Client: I want to understand which surface of the target my nanobody covers, and what each change does there. The target is an RNA polymerase sigma-70 domain-containing protein from Pseudomonadota. Both chains are numbered sequentially from their first residue.
Target sequence: MNSLTLANLCPNRDLNAYIAAVYQMPMLSKEEEKQLAEDLFQKGDLESAQKLVLAHLRVVVSVSRQYLSYGLSQADIIQEGNVGLMKAVRRFDPANGARLFSFAIHWIKAEIHEFILRNWKIVKVATTKAQRKLFLTYDL
Starting nanobody: QVQLQESGGGLVQPGGSLRLSCAASGDIDDIWEVGWYRQSPGKQRELVATILDGIGIRHVYSVKGRFTISRENAKNAWYLQMNSLKPEDTGVYYCHAEHLYRGESWGQGTQVTVSS

Consultant: The binder covers a mostly helical face that mixes basic residues (K30, R58, R65, R99, K109) with greasy ones (V59, V63, F101, I105) and polar ones (S62, Q66). Everything here, structures and binding effects alike, is computed from structure-based predictions, not measured. In the starting design, CDR1 places D30 in salt bridges with the target's K30 and R99, W32 against V59, S62 and F101, and E33 in a hydrogen bond to S62. CDR2 lays L52 and I55 along V63 and Q66. CDR3 sets L100 on R99 and F101, and Y101 beside S29, K30 and E33. This design is our first reference.

Client: How would L to D at position 100 with G to V at position 103, both in CDR3, change the interaction with the target?

Consultant: The mutant is predicted to weaken it greatly, so the reference stays. The binder's L100 lies on the target's R99 and F101, while G103 only grazes M27 and R58. With both changes, the model finds no placement it can trust. A likely reason is that a short, charged D cannot replace L's greasy contact with F101, though the changes are not separated.

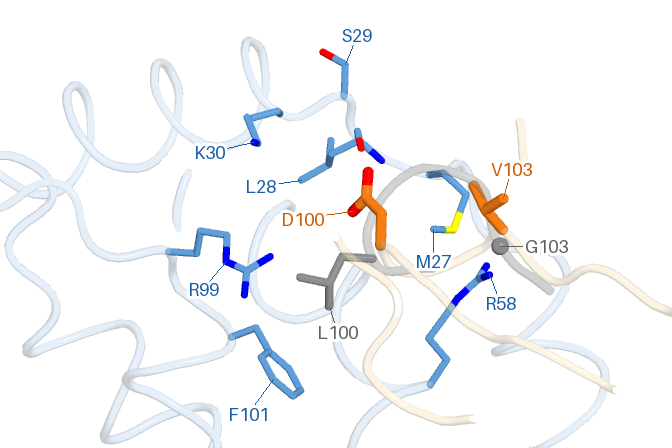
L to D at position 100 and G to V at position 103, laid onto the earlier pose near the target's R99 and F101, with the old side chains gray, the new ones orange and the target blue. The close-ups each come from a single predicted structure, whose polar contacts are dashed; the text follows the consensus of the predictions, so the two can differ.

Client: Does Y to W at position 101 with R to K at position 102 lose or gain affinity relative to the reference?

Consultant: It loses a great deal of predicted affinity, and the reference is kept. The binder's Y101 rests on the target's S29, K30 and E33 and hydrogen-bonds to E33; R102 merely skims M27. The mutant has no dependable pose. W is bulkier than Y and lacks its hydroxyl, which may cost fit here, but K102 changed at the same time.

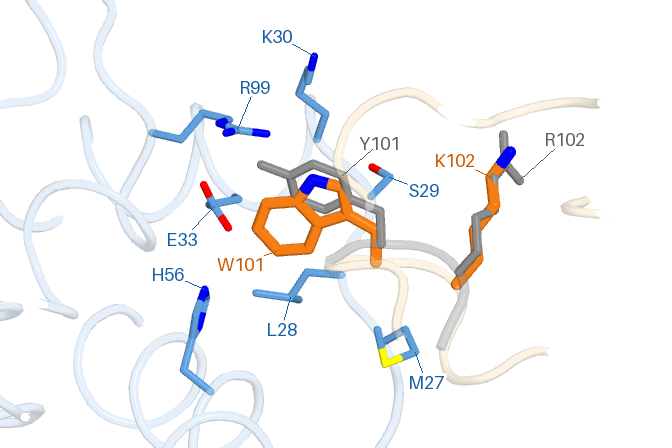
Y to W at position 101 and R to K at position 102, laid onto the earlier pose near the target's S29, K30 and E33.

Client: Does a mutant with D to W at position 30, E to D at position 33, R to Y at position 58 and Y to K at position 101 hurt or help binding?

Consultant: It hurts, by a large predicted margin, and is not carried forward. The reference has D30 bridging the target's K30 and R99, E33 bonded to S62, R58 lying on Q66, and Y101 on S29, K30 and E33. None of these contacts can be placed reliably in the mutant. Losing the acid that faces two basic residues is one plausible cause among four changes.

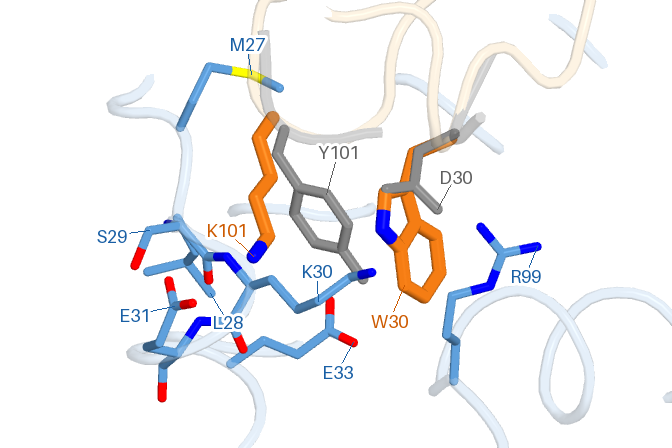
D to W at position 30 and Y to K at position 101, laid onto the earlier pose near the target's K30, E33 and R99.

Client: Do D to Y at position 30, E to L at position 33, Y to R at position 101 and R to H at position 102 make the binder stickier?

Consultant: No, it is predicted to be less sticky, and the reference stands. The binder settles differently. Y30 now touches the target's M27 and F101 and hydrogen-bonds to R99 and to the backbone of L28, but the salt bridges are gone. L33 only grazes Q66 instead of bonding to S62, R101 leaves S29, K30 and E33 for M27, and H102 has no lasting contact. The new contacts probably do not repay the lost charge pairing.

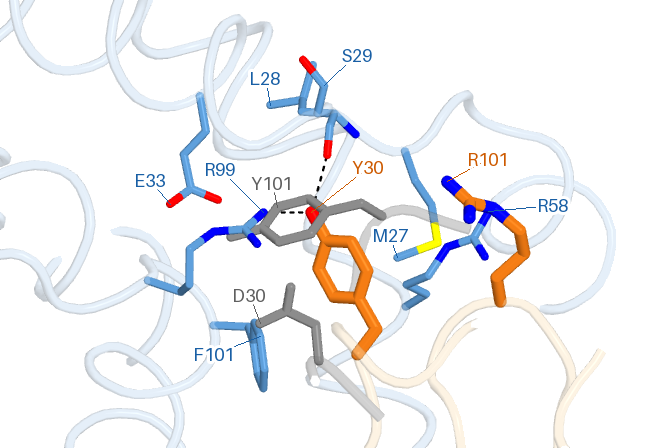
D to Y at position 30 and Y to R at position 101, near the target's M27, L28, R99 and F101.

Client: I'm planning W to Y at position 32, G to D at position 54, I to T at position 57 and E to K at position 98. What happens to binding?

Consultant: Predicted binding increases, and this mutant becomes the reference. Y32 keeps the target's V59, S62 and F101 and adds R58. D54 retains the backbone hydrogen bond to K109 that G54 made. T57 brushes Q66 and D139, where I57 brushed Q66 alone. K98 gains a hydrogen bond to Y23, although it sits near the like-charged R65. Nearby, the binder's D29 takes over from D30 the salt bridges to K30 and R99, and adds a backbone bond to R99; D53 leaves F101. Y32 remains aromatic, which may be why its site tolerates the swap, but no single change can claim the gain.

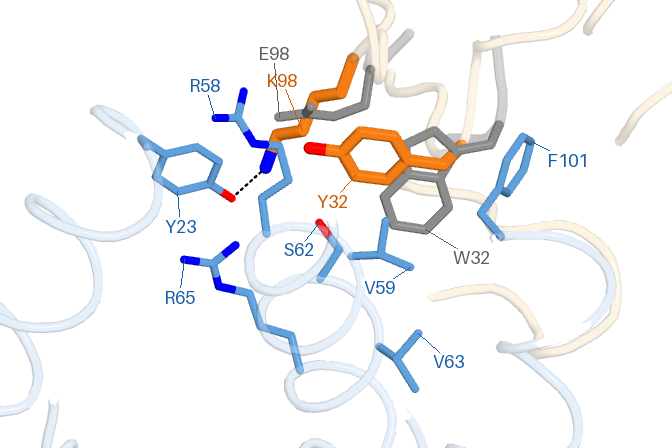
W to Y at position 32 and E to K at position 98, near the target's Y23, R58, V59, R65 and F101.

Client: How would I to T at position 28 and H to G at position 99 change the interaction?

Consultant: They are predicted to strengthen it, and the mutant is the new reference. Position 28 has no steady contact with the target before or after. H99 has none either, while G99 lightly meets M27. The neighboring L100 also gains contact with the target's V59. These small shifts explain only part of the result, at best.

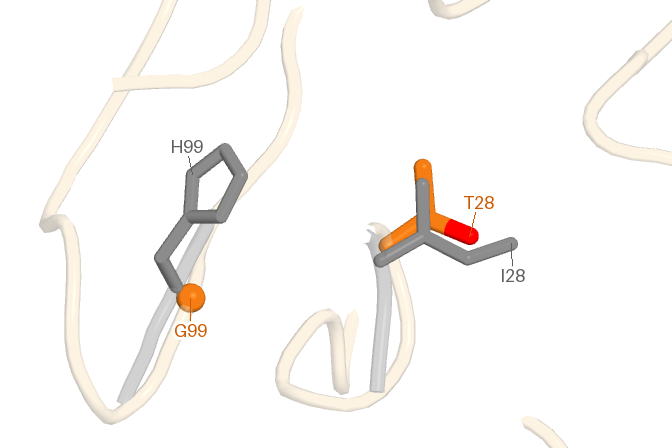
I to T at position 28 and H to G at position 99, with no target residue close enough to be drawn.

Client: Does D to N at position 54 with L to V at position 100 lose or gain affinity relative to the reference?

Consultant: It loses much of its predicted affinity, so the reference remains. N54 keeps the backbone bond to the target's K109. V100 still touches H56 and F101 but no longer V59, and the binder's D29 loses its backbone bond to R99. V is shorter than L, which may explain the lost reach, though D54's charge disappears too.

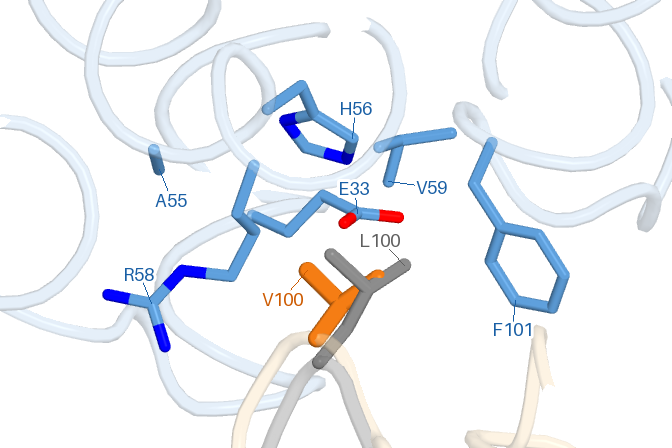
L to V at position 100, near the target's H56, V59 and F101.

Client: Do Y to L at position 32, T to D at position 50, G to R at position 99 and Y to H at position 101 hurt or help?

Consultant: They hurt severely in the prediction, and the mutant is dropped. In the reference, Y32 lies over the target's R58, V59, S62 and F101, T50 hydrogen-bonds to Q66, G99 grazes M27, and Y101 holds S29, K30 and E33. The mutant's placement is too uncertain to read new contacts. L32 is greasy but not aromatic, which may matter, yet four changes arrive together.

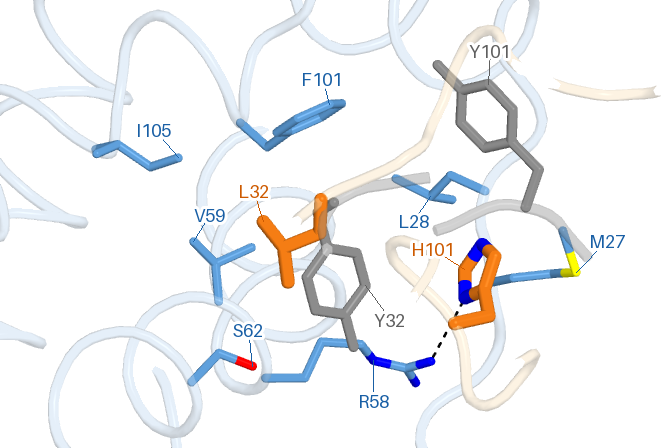
Y to L at position 32 and Y to H at position 101, near the target's M27, R58, V59 and F101.

Client: Do G to M at position 56 and R to I at position 58 make the binder stickier?

Consultant: No, it is predicted to be much less sticky, and the reference holds. M56 actually gains contact with the target's V63, Q66, Y67, I105 and K109, where G56 only skimmed Q66. I58 moves to Q66, giving up R58's contact with R65 and its side-chain bond to that residue's backbone. Around them, L52 trades Q66 for I105, D53 gains F101 and S102, D54 loses its backbone bond to K109, and I55 leaves V63. These contacts do not account for so large a drop.

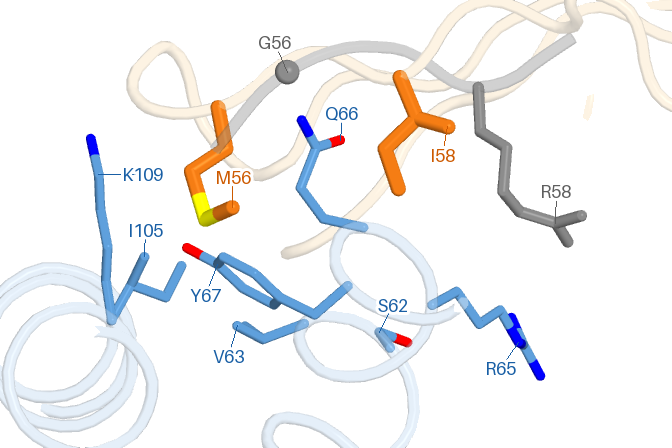
G to M at position 56 and R to I at position 58, near the target's V63, R65, Q66, I105 and K109.

Client: I'm considering D to E at position 29, Y to D at position 32, I to M at position 55 and G to I at position 103. What happens to binding?

Consultant: Predicted binding decreases sharply, and the reference is unchanged. D29 bridges the target's K30 and bonds through its backbone to R99; Y32 covers R58, V59, S62 and F101; I55 lies on V63, Q66, I105 and K109; G103 grazes M27. No trustworthy pose survives the changes. D32 removes an aromatic ring from a partly greasy site, a possible but unisolated cause.

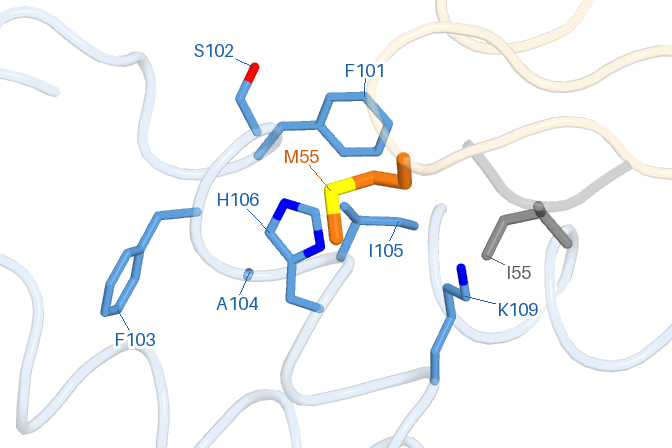
I to M at position 55, laid onto the earlier pose near the target's F101, I105 and K109.

Client: How would T to R at position 50 and I to T at position 55 change the interaction?

Consultant: The prediction is a large weakening, so the reference stays. T50 hydrogen-bonds to the target's Q66, and I55 touches V63, Q66, I105 and K109. The mutant yields no firm placement. R50 is much larger than T and charged, so it may fit poorly, but the pair does not show which change matters.

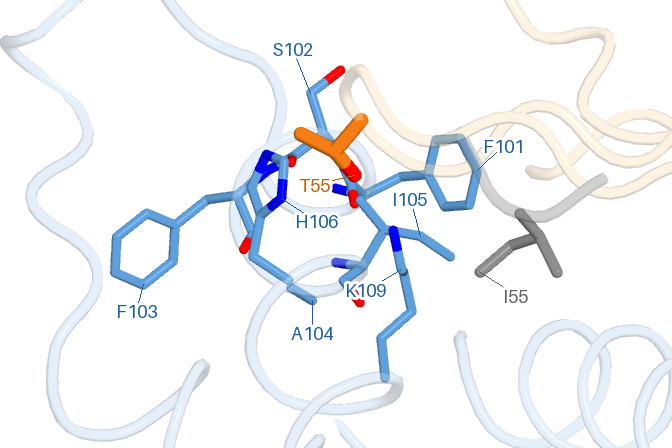
I to T at position 55, laid onto the earlier pose near the target's F101, I105 and K109.

Client: Does I to G at position 55 with R to D at position 58 lose or gain affinity?

Consultant: It gains predicted affinity and becomes the reference. G55 gives up all of I55's steady contacts, and D58 rests on the target's Q66 instead of engaging R65. Meanwhile D53 gains F101 and a hydrogen bond to S102, and D54 reaches I105 while losing its backbone bond to K109. Replacing a basic residue with an acid may suit this basic surface, but the pair shares the credit.

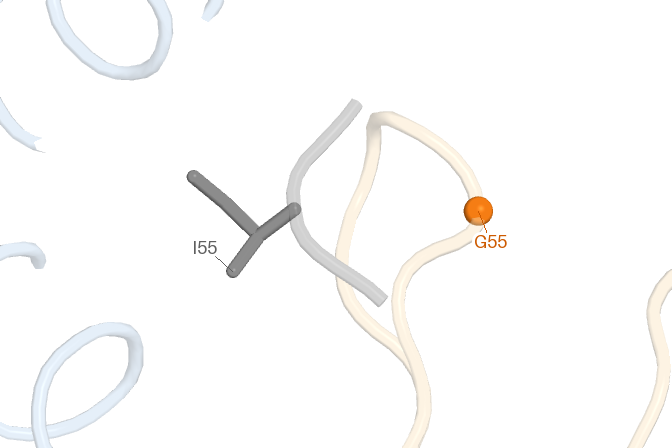
I to G at position 55, with the old binder laid onto the new pose and no target residue close enough to be drawn.

Client: Do I to Y at position 31 and Y to S at position 32 hurt or help?

Consultant: They hurt badly in the prediction, and the reference is retained. I31 only brushes the target's F101, whereas Y32 covers R58, V59, S62 and F101. In the mutant the binder sits differently, and neither position keeps a steady contact. S32 is small and has no ring, so it probably cannot fill Y32's role.

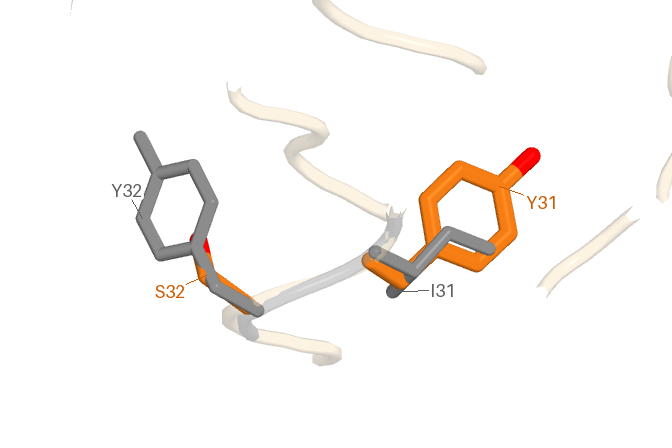
I to Y at position 31 and Y to S at position 32, with the old binder laid onto the new pose and no target residue close enough to be drawn.

Client: Do I to F at position 31 and T to A at position 57 make it stickier?

Consultant: No, it is predicted to be about equally sticky, and the reference is kept. F31 still only brushes the target's F101, and A57 still only brushes Q66. Such marginal contacts, unchanged, fit a flat result.

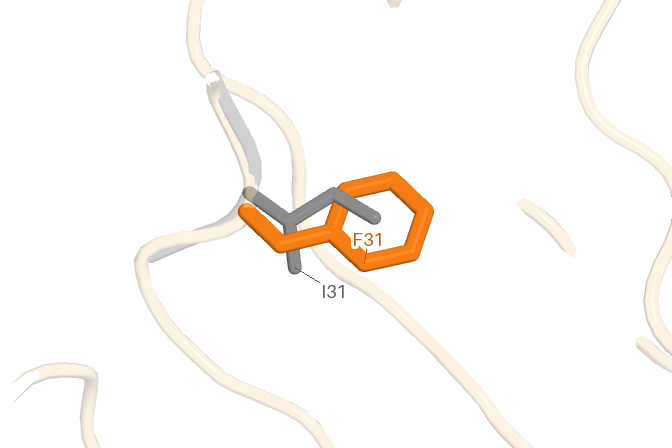
I to F at position 31, with no target residue close enough to be drawn.

Client: What happens to binding with D to G at position 54 and T to V at position 57?

Consultant: Predicted binding decreases, and the reference survives. D54 touches the target's I105 and forms a salt bridge with K109; G54 has no steady contact. V57 grazes Q66 just as T57 does. G has no charged side chain to pair with K109, which likely contributes.

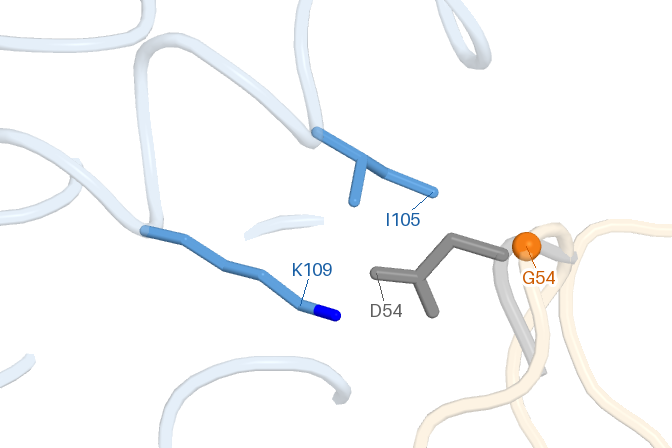
D to G at position 54, near the target's I105 and K109.

Client: How would E to Y at position 33, L to F at position 52, G to Y at position 56 and L to D at position 100 change the interaction?

Consultant: They are predicted to weaken it greatly, and the reference stays. E33 bonds to the target's S62 and bridges R65, L52 lies on S62, V63 and Q66, G56 makes a backbone bond to Q66, and L100 touches H56, R58, V59 and F101. The mutant has no reliable pose. Losing E33's charge opposite R65 may contribute, but the four changes cannot be untangled.

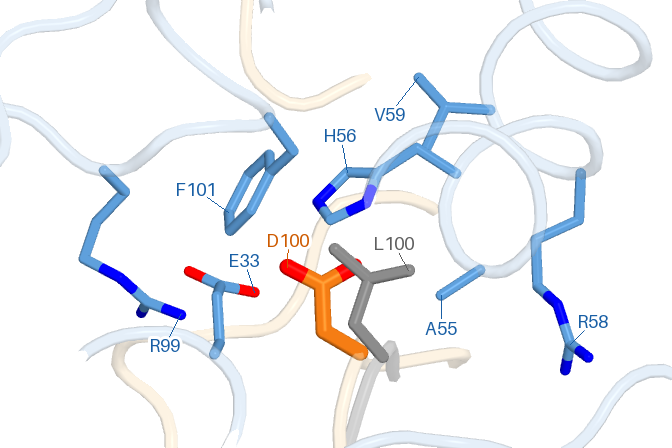
L to D at position 100, laid onto the earlier pose near the target's H56, R58, V59 and F101.

Client: Which design comes out on top, and what does this target want from a binder?

Consultant: The best is the mutant with G55 and D58, built on the two earlier gains. It is predicted to bind far better than the starting design.
Final nanobody: QVQLQESGGGLVQPGGSLRLSCAASGDTDDIYEVGWYRQSPGKQRELVATILDDGGTDHVYSVKGRFTISRENAKNAWYLQMNSLKPEDTGVYYCHAKGLYRGESWGQGTQVTVSS

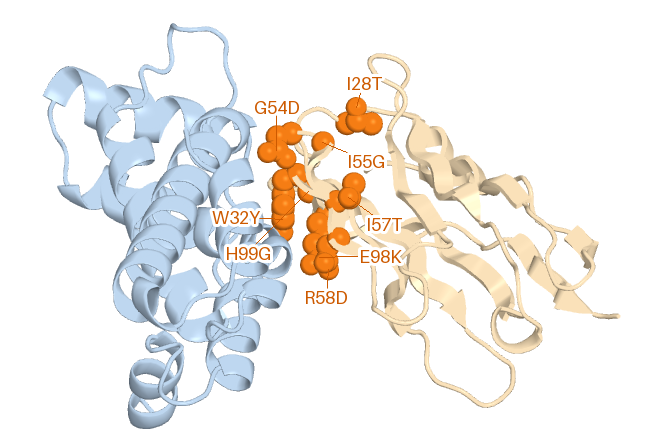
The whole final complex, with the target pale blue, the binder pale orange and the side chains that differ from the start shown as orange spheres.

Consultant: The predictions favor acids facing the target's basic residues: D29 toward K30, E33 toward R65 and D54 toward K109. They favor an aromatic residue at 32, where W and Y both serve but L, D and S appear only in losing mutants. L suits 100, against V59 and F101; D and V there both accompany large losses. Y suits 101, beside K30 and E33, since W, K, R and H all come with losses. L52 supplies greasy contact near V63.

In CDR2, bulk is not clearly needed: G55 belongs to the best design, and G56 bonds through its backbone, while M or Y at 56 appears only in losing mutants. D58 is favored in company with G55. T50 is best left alone, as D and R there both accompany large losses. Positions 31 and 57 look more permissive, though I31 to Y falls alongside the loss of Y32. Most of these changes were tried in groups, so these are predicted preferences, not isolated effects.